# Side-chain swaps in a minibinder against CheD

The target was the probable chemoreceptor glutamine deamidase CheD from Rhodobacterales.

Target sequence: MNSALTPVMRPGHTTPVIQGEHRVSADPDCVLSTLLGSCVTTCLHDPVAKIGGMNHFLVATGAAEESRNQRYGLYAMEVLINALLKLGGSKNRLQAKLFGGAMMSGKMARIGQANSEFALGFLRTEGINVISSSLGGSRARRVKFVPTTGQASLLFVEDMIETPKPLLPVDALRNDVTLF

Starting binder: DDDDIRILNIYPFSDDDNTTYQVGLESDNFVIIINYDLFYDDDGERILRITILILDEDVNLRARIRFEFRVRLQ

Computed backbone of the complex, before any changes:
């Protein structure tokens, strides 16, 4: 419940963007965030319309599924761009920042490179200027992005174990399952 | 060896009023990524979202399972 006595969202309130989703906003108080291992986030900003958005996607490199996985990455990019156009943006004004693509251990190591190469190639082909990036390496990243200003901040996250907080009293809202 | 499950990462962090944990689990047959996100939504409600990504042995995404809960304020 939200009331006049309940604290309103403070400046800097963050909304997470998870794998397979995107978020666009024209709200100057909106901050989007995401946690990235081998996945990539694309942050797009239209500095004239003062809007922006973020996606979070995974591109797998399996040979039998390559066209399907590239189609998934294309979809994630196109949906983000189209959402910005619907919000009043212009494709030729979009500026991009890219983050993620870490070469994590195990099977995920190869995915980080592939995701980075896909994102850069897509944006180059679309004529969207990449004005900053932090891709590759071996560490996860926490990214925060302000859609209306295009400002992004980056924190490298160390792999450490922390005691989980106790379970909270909750009411179920929704469950969903998506198969791919 | 093929049935062994390895923890890839655990990334706890908090920023403002948000808390995130991410756990990665890998075996020869699958990768599972679990996100725990505690945040305020656009309406000011306190939300707990748990997201589970299931990837196959070639690291293709096969399923996303999402649970959302409203956190009751004390």
């Amino acid at each position: 419940m939200n009331s006049a006595l309940t604290p309103v969202m403070r400046p800097g309130h963050t909304t997470p963007v998870i794998q397979g989703e995107h978020r666009v906003s024209a709200d100057p108080d909106c901050v989007l965030s995401t946690l990235l291992g081998s996945c990539v986030t694309t942050c797009l900003h239209d500095p004239v319309a003062k809007i922006g958005g973020m996606n979070h996607f995974l591109v797998a490199t399996g040979a039998a599924e390559e066209s399907r996985n590239q189609r998934y990455g294309l979809y994630a990019m196109e949906v983000l761009i189209n959402a910005l156009l619907k919000l009043g943006g212009s494709k030729n004004r979009l500026q991009a920042k890219l983050f993620g693509g870490a070469m994590m251990s195990g099977k995920m190591a190869r995915i980080g490179q592939a995701n980075s190469e896909f994102a850069l190639g897509f944006l180059r082909t679309e004529g969207i200027n990449v004005i900053s990036s932090s891709l590759g390496g071996s560490r996860a990243r926490r990214v925060k992005f302000v859609p209306t200003t295009g400002q992004a901040s980056l924190l490298f996250v160390e792999d450490m174990i922390e005691t989980p907080k106790p379970l909270l009293p909750v009411d179920a809202l929704r469950n969903d399952v998506t198969l791919f | 060896d093929d049935d062994d499950i390895r923890i890839l990462n655990i990334y706890p962090f908090s920023d403002d009023d948000n808390t995130t944990y991410q756990v990665g689990l890998e075996s020869d047959n699958f990768v599972i990524i679990i996100n725990y996100d505690l945040f305020y939504d656009d309406d000011g409600e306190r939300i707990l979202r748990i997201t589970i990504l299931i990837l196959d042995e070639d690291v293709n995404l096969r399923a996303r399972i999402r649970f959302e809960f409203r956190v009751r304020l004390q």

Every structure and binding effect described here was computed rather than measured.

## 1. Positions 10, 35 and 53

With I to A at position 10, N to F at 35 and L to F at 53, the binder was predicted to outbind the starting design, and became the current lead. A10 kept the backbone hydrogen bond to target M160 and added contact with I161. F35 reached target Q19 and C39, where asparagine had no steady partner, while F53 retained Q19 and added L58. The larger rings plausibly filled empty space.

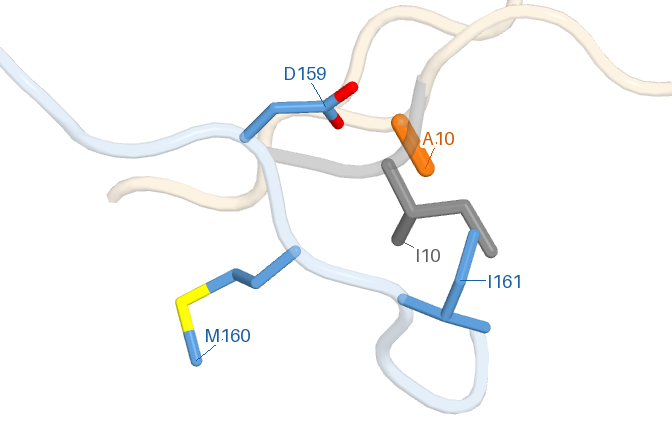
I to A at position 10 beside target D159, M160 and I161, with the old side chain gray, the new one orange and target residues blue. These views use one predicted model apiece and draw its polar contacts as dashes; only those that persist from model to model count as bonds in the text.

## 2. Positions 35, 39 and 72

Swapping F to R at position 35, F to L at 39 and R to Y at 72 sent predicted binding sharply downward. No reliable placement emerged. The swaps removed rings that had touched target Q19, C39 and I18, plus a salt bridge to target D171; any of these losses could have mattered.

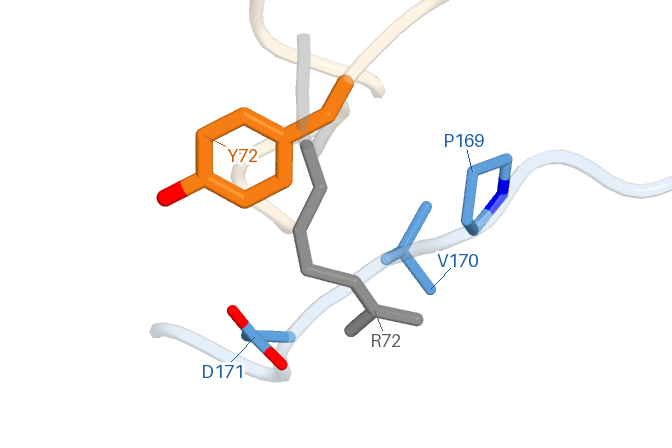
R to Y at position 72, laid onto the earlier pose, near target P169, V170 and D171.

## 3. Positions 22 and 37

The predicted affinity of the design with Q to L at position 22 and D to N at 37 came out behind the current lead. Position 22 stayed at the fringe of target G37, and position 37 still touched target I18. Binder R66 lost a hydrogen bond to target Q19, but the contacts offered no clear explanation.

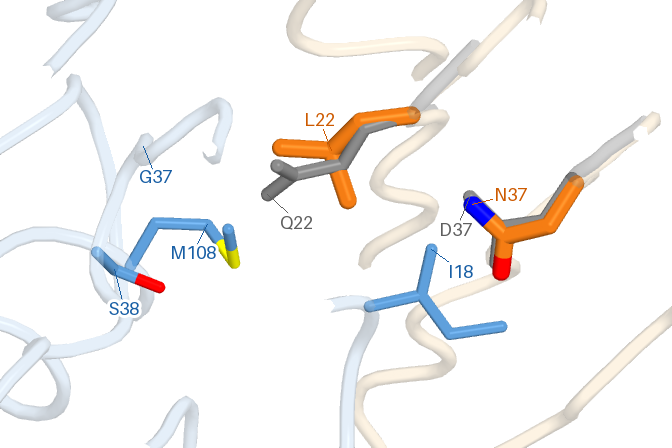
Q to L at position 22 and D to N at 37, with target I18, G37, S38 and M108.

## 4. Positions 13 and 31

The binder bearing F to T at position 13 and V to T at 31 underperformed the current lead in the prediction. F13 had rested against target L35 and R142; threonine offered only a hydrogen bond to R142. T31 merely grazed target K107, which valine had pressed against. Both swaps gave up nonpolar surface, a likely cost.

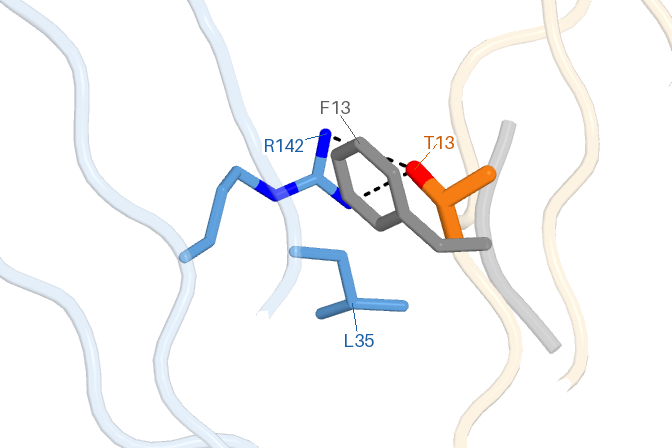
F to T at position 13, near target L35 and R142.

## 5. Positions 49 and 61

With R to F at position 49 and L to I at 61, the modelled binder appeared to outbind the current lead, and replaced it. F49 stayed against target I18 but gave up a salt bridge to E21. L61 had touched only target F180; I61 added A60, R68, N69 and Y72, with backbone hydrogen bonds to R68 and N69. Isoleucine's branching may have seated this loop more snugly.

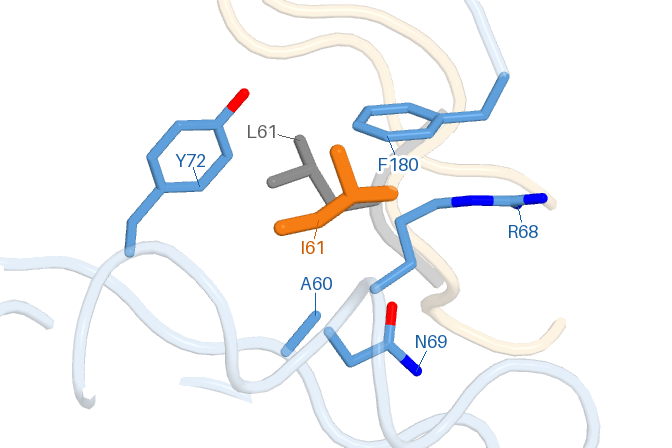
L to I at position 61, among target A60, R68, N69, Y72 and F180.

## 6. Positions 27, 41 and 66

For S to R at position 27, D to E at 41 and R to K at 66, the computed change in binding was steeply downward. The complex could not be modelled with confidence. D41 had lacked a steady partner, and S27 had bonded to target K107 through its backbone. R66 had engaged target Q19, E21 and D176; lysine keeps the charge but cannot reproduce arginine's fan of hydrogen bonds.

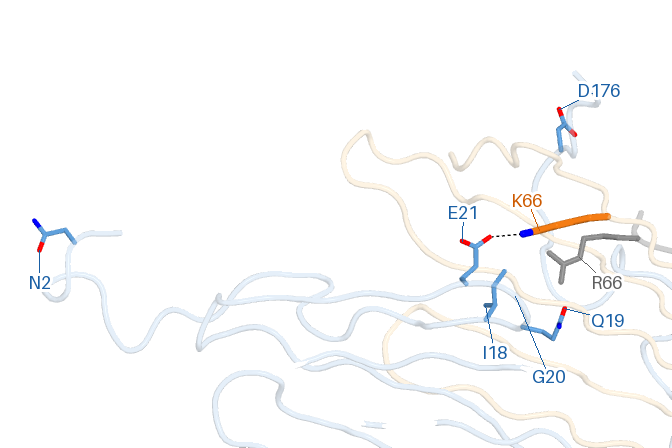
R to K at position 66, near target Q19, E21 and D176.

## 7. Positions 8, 9 and 66

Predicted affinity with L to M at position 8, N to V at 9 and R to Q at 66 fell far behind the current lead. Again the binder's position was uncertain. L8 and N9 had touched target M108 and M104, respectively. Neutral glutamine could not preserve the salt bridge to target E21, adding to the suspicion that R66 mattered.

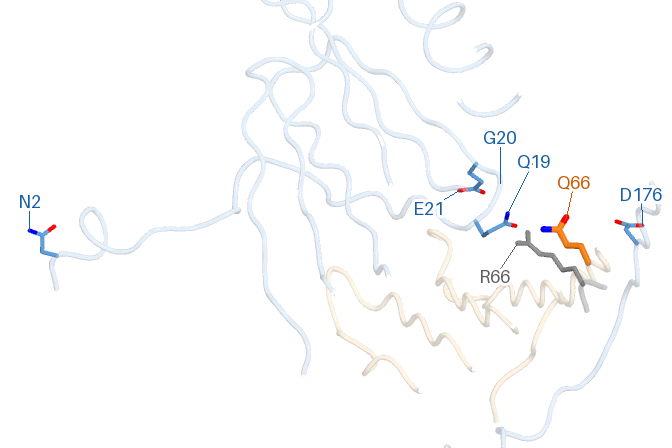
R to Q at position 66, near target Q19, E21 and D176.

## 8. Positions 60 and 68

The binder bearing N to G at position 60 and E to Q at 68 was predicted to perform far below the current lead. G60 lost asparagine's hydrogen bonds to target E65 and N69, and neighbouring binder V59 lost its backbone bonds to target T61 and G62. Q68 touched target L173 but no longer paired with the backbone of L173 and R174. Flexible glycine may have loosened the binder's loop.

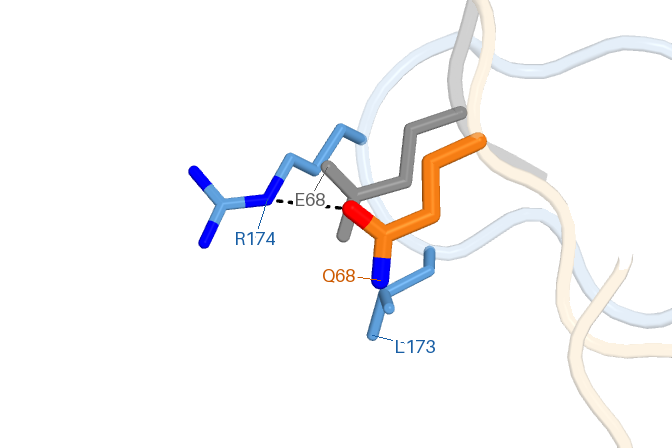
E to Q at position 68, beside target L173 and R174.

## 9. Positions 37, 41 and 64

With D to H at position 37, D to V at 41 and R to Y at 64, the binder was expected to bind far more weakly than the current lead. Yet H37 added target P16, V41 reached target P7, and Y64 retained target Y72 and T178. Binder D42 lost its salt bridge to target R23, but the contacts hardly explained so large a drop.

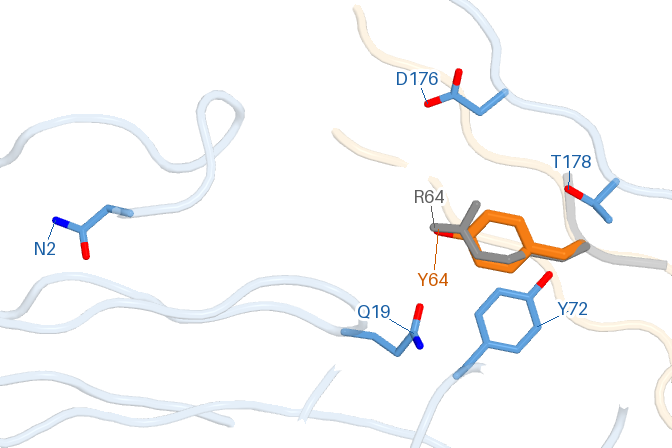
R to Y at position 64, near target Y72 and T178.

## 10. Positions 10, 59 and 68

Swapping A to V at position 10, V to G at 59 and E to L at 68 moved predicted binding downward. V10 and L68 kept their backbone pairing with the target and gained contacts with its D159 and A4, respectively. G59, however, lost valine's packing against target T61, K107, R110 and I111, making that missing side chain the likeliest cause.

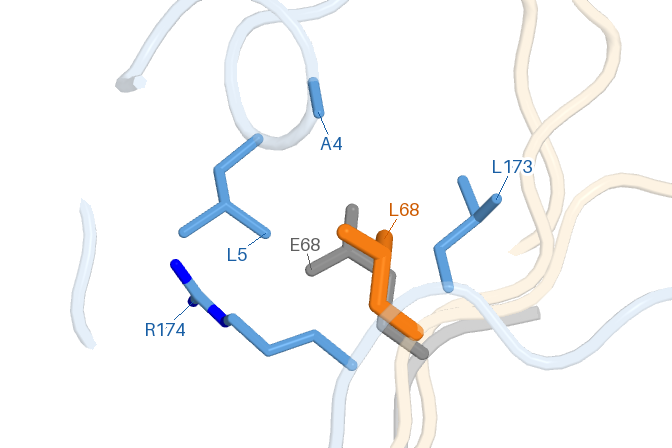
E to L at position 68, near target A4, L173 and R174.

## 11. Positions 18 and 67

The computed affinity with N to S at position 18 and F to D at 67 trailed the current lead. S18 still touched target P16, but D67 lost the ring's contact with target N175, and the binder shifted. Putting a charge in place of a hydrophobic strand residue may have unsettled the fit.

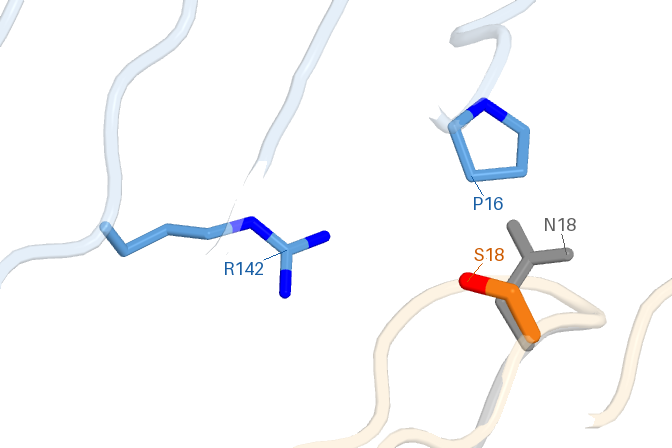
N to S at position 18, with the old binder laid onto the new pose, near target P16 and R142.

## 12. Positions 7, 38 and 59

The binder bearing I to L at position 7, L to F at 38 and V to I at 59 was predicted to underperform the current lead. Positions 7 and 38 scarcely met the target before or after. I59 kept valine's packing partners and added target A60, but lost the backbone bond to G62, perhaps because its extra bulk nudged the loop.

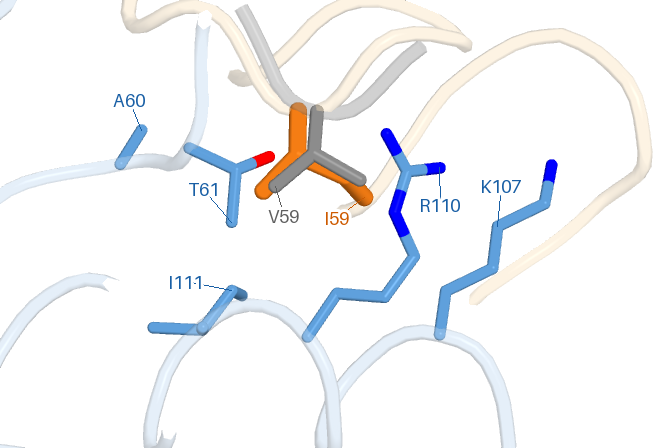
V to I at position 59, among target A60, T61, K107, R110 and I111.

## 13. Positions 9, 64 and 66

With N to L at position 9, R to F at 64 and R to K at 66, modelled binding was far weaker than the current lead's. No trustworthy arrangement was found. N9 had touched target M104, and R64 target Y72 and T178. Every replacement of R66 had now accompanied such a collapse, though always alongside other swaps.

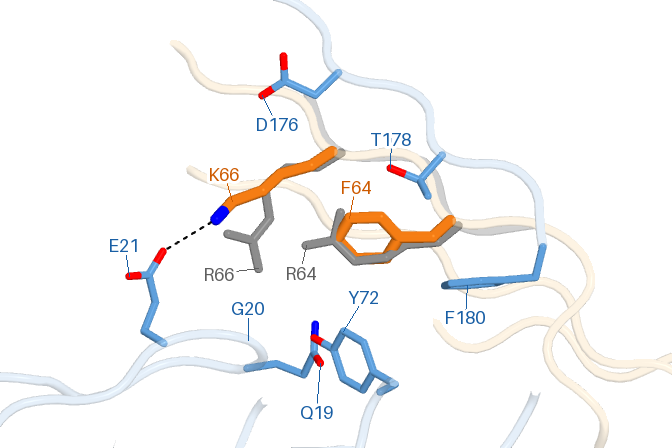
R to F at position 64 and R to K at 66, near target Q19, E21, Y72, D176 and T178.

## 14. Positions 9, 11 and 27

For N to H at position 9, Y to F at 11 and S to R at 27, predicted binding moved upward, giving a new lead. H9 touched target M108 as well as M104. F11 kept target L35, G37 and A140 and added M104; this largely nonpolar patch plausibly suited both rings. R27 had no steady partner, losing serine's backbone bond to target K107. Its tolerance here pointed further toward position 66 in design 6.

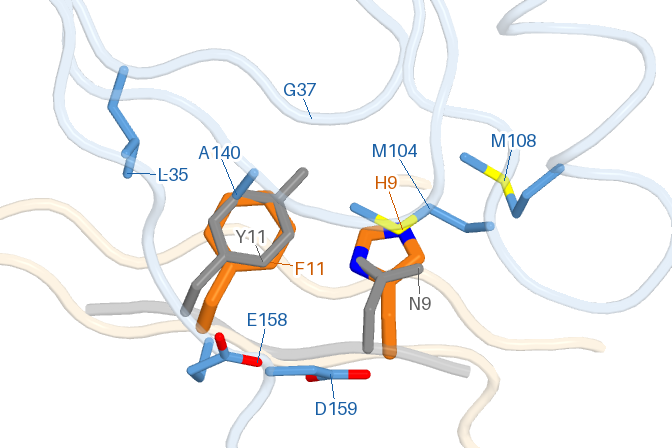
N to H at position 9 and Y to F at 11, near target L35, G37, M104, M108 and A140.

## 15. Positions 13, 57 and 68

Predicted affinity with F to N at position 13, E to D at 57 and E to P at 68 came out far behind the current lead. The binder's placement was unresolved. F13 had covered target L35, R142 and V157, and E57's backbone had bonded to target K107. Proline lacks an amide hydrogen and distorts strands, so it may have disrupted pairing with target L173 and R174.

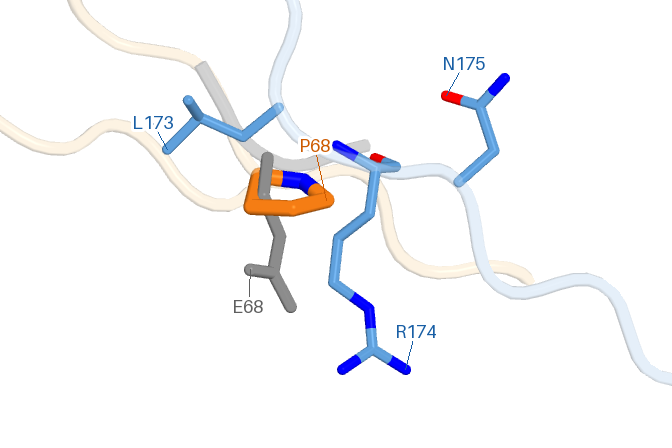
E to P at position 68, laid onto the earlier pose, beside target L173, R174 and N175.

## 16. Positions 12, 62 and 68

The binder bearing P to G at position 12, R to K at 62 and E to Q at 68 outperformed the current lead in the prediction, and took its place. K62 gained a salt bridge to target E65, though it lost backbone pairing with F180 and remained near the like-charged R68. G12 only brushed target M160, and Q68 lost its bonds to target L173 and R174, so contacts explained the gain only partly. Q68's tolerance here made G60 the stronger suspect in design 8.

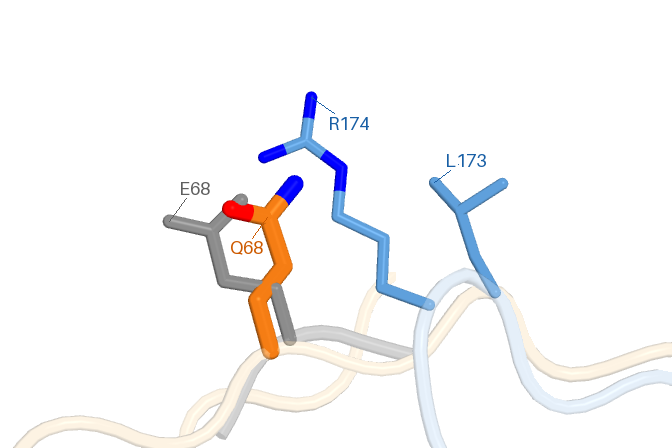
E to Q at position 68, near target L173 and R174.

## 17. Positions 49, 60 and 61

With F to R at position 49, N to E at 60 and I to L at 61, the binder was predicted to underperform the current lead. R49 regained its salt bridge to target E21. However, E60 lost the hydrogen bonds to target E65 and N69, and L61 exchanged target A60, N69 and Y72 for F180 alone. The loop's weakened grip probably outweighed the restored bridge.

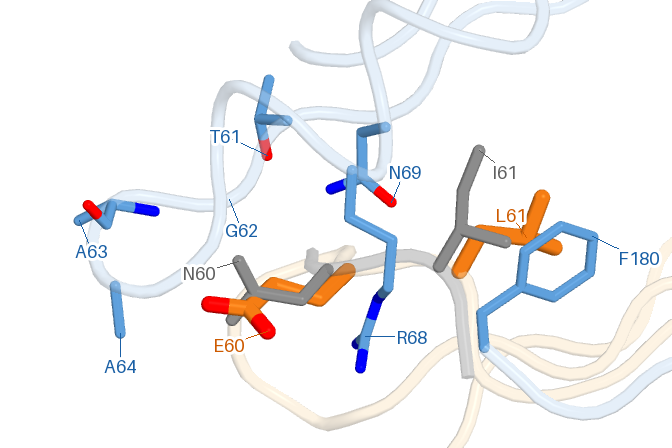
N to E at position 60 and I to L at 61, near target T61, G62, N69 and F180.

## 18. Positions 10, 59 and 61

Swapping A to Q at position 10, V to H at 59 and I to Y at 61 left predicted binding about level, so the current lead stayed. Q10 kept its backbone bond to target M160. H59 gained a hydrogen bond to target T61 but lost R110. Y61 spread onto target L58, V59, R68 and F180 and bonded to L58's backbone. Broader contact brought no net gain.

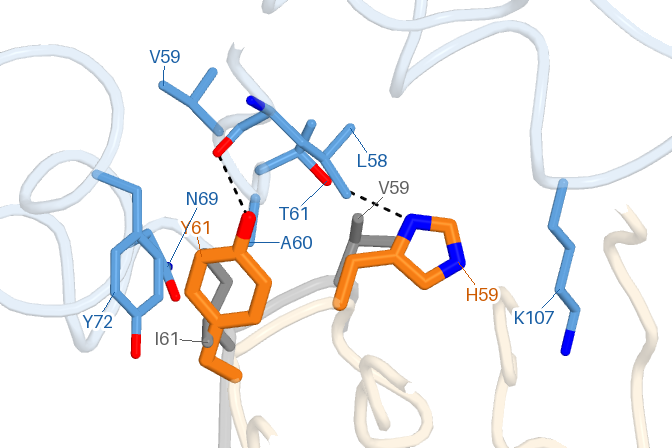
V to H at position 59 and I to Y at 61, near target L58, T61, N69, Y72 and K107.

## What the predictions favored

Design 16 was the best overall, carrying the swaps from designs 1, 5, 14 and 16. Its interface was modelled confidently, and its predicted binding far exceeded the starting binder's.

Final binder: DDDDIRILHAFGFSDDDNTTYQVGLERDNFVIIIFYDLFYDDDGERILFITIFILDEDVNIKARIRFQFRVRLQ

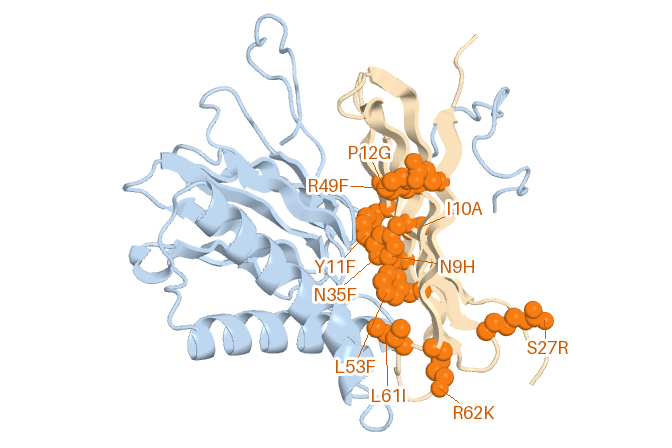
The final complex, with the target pale blue, the binder pale orange and side chains that differ from the start as orange spheres.

Because swaps came in groups, individual preferences remained inferences. The predictions favored rings at binder positions 9, 11 and 13, against the target surface formed by L35, M104, M108 and R142. They also favored phenylalanines at 35, 49 and 53, against target I18, Q19, C39 and L58.

In the binder's loop, they favored valine at 59 against target K107 and I111, asparagine at 60 bonding to target E65 and N69, and isoleucine at 61 against target Y72. Histidine at 59 with tyrosine at 61 was tolerated. Arginine at 66, engaging target Q19 and E21, appeared especially important.

The predictions argued against replacing R66, putting glycine at 59 or 60, placing polar residues at 13 or 67, and introducing proline at 68.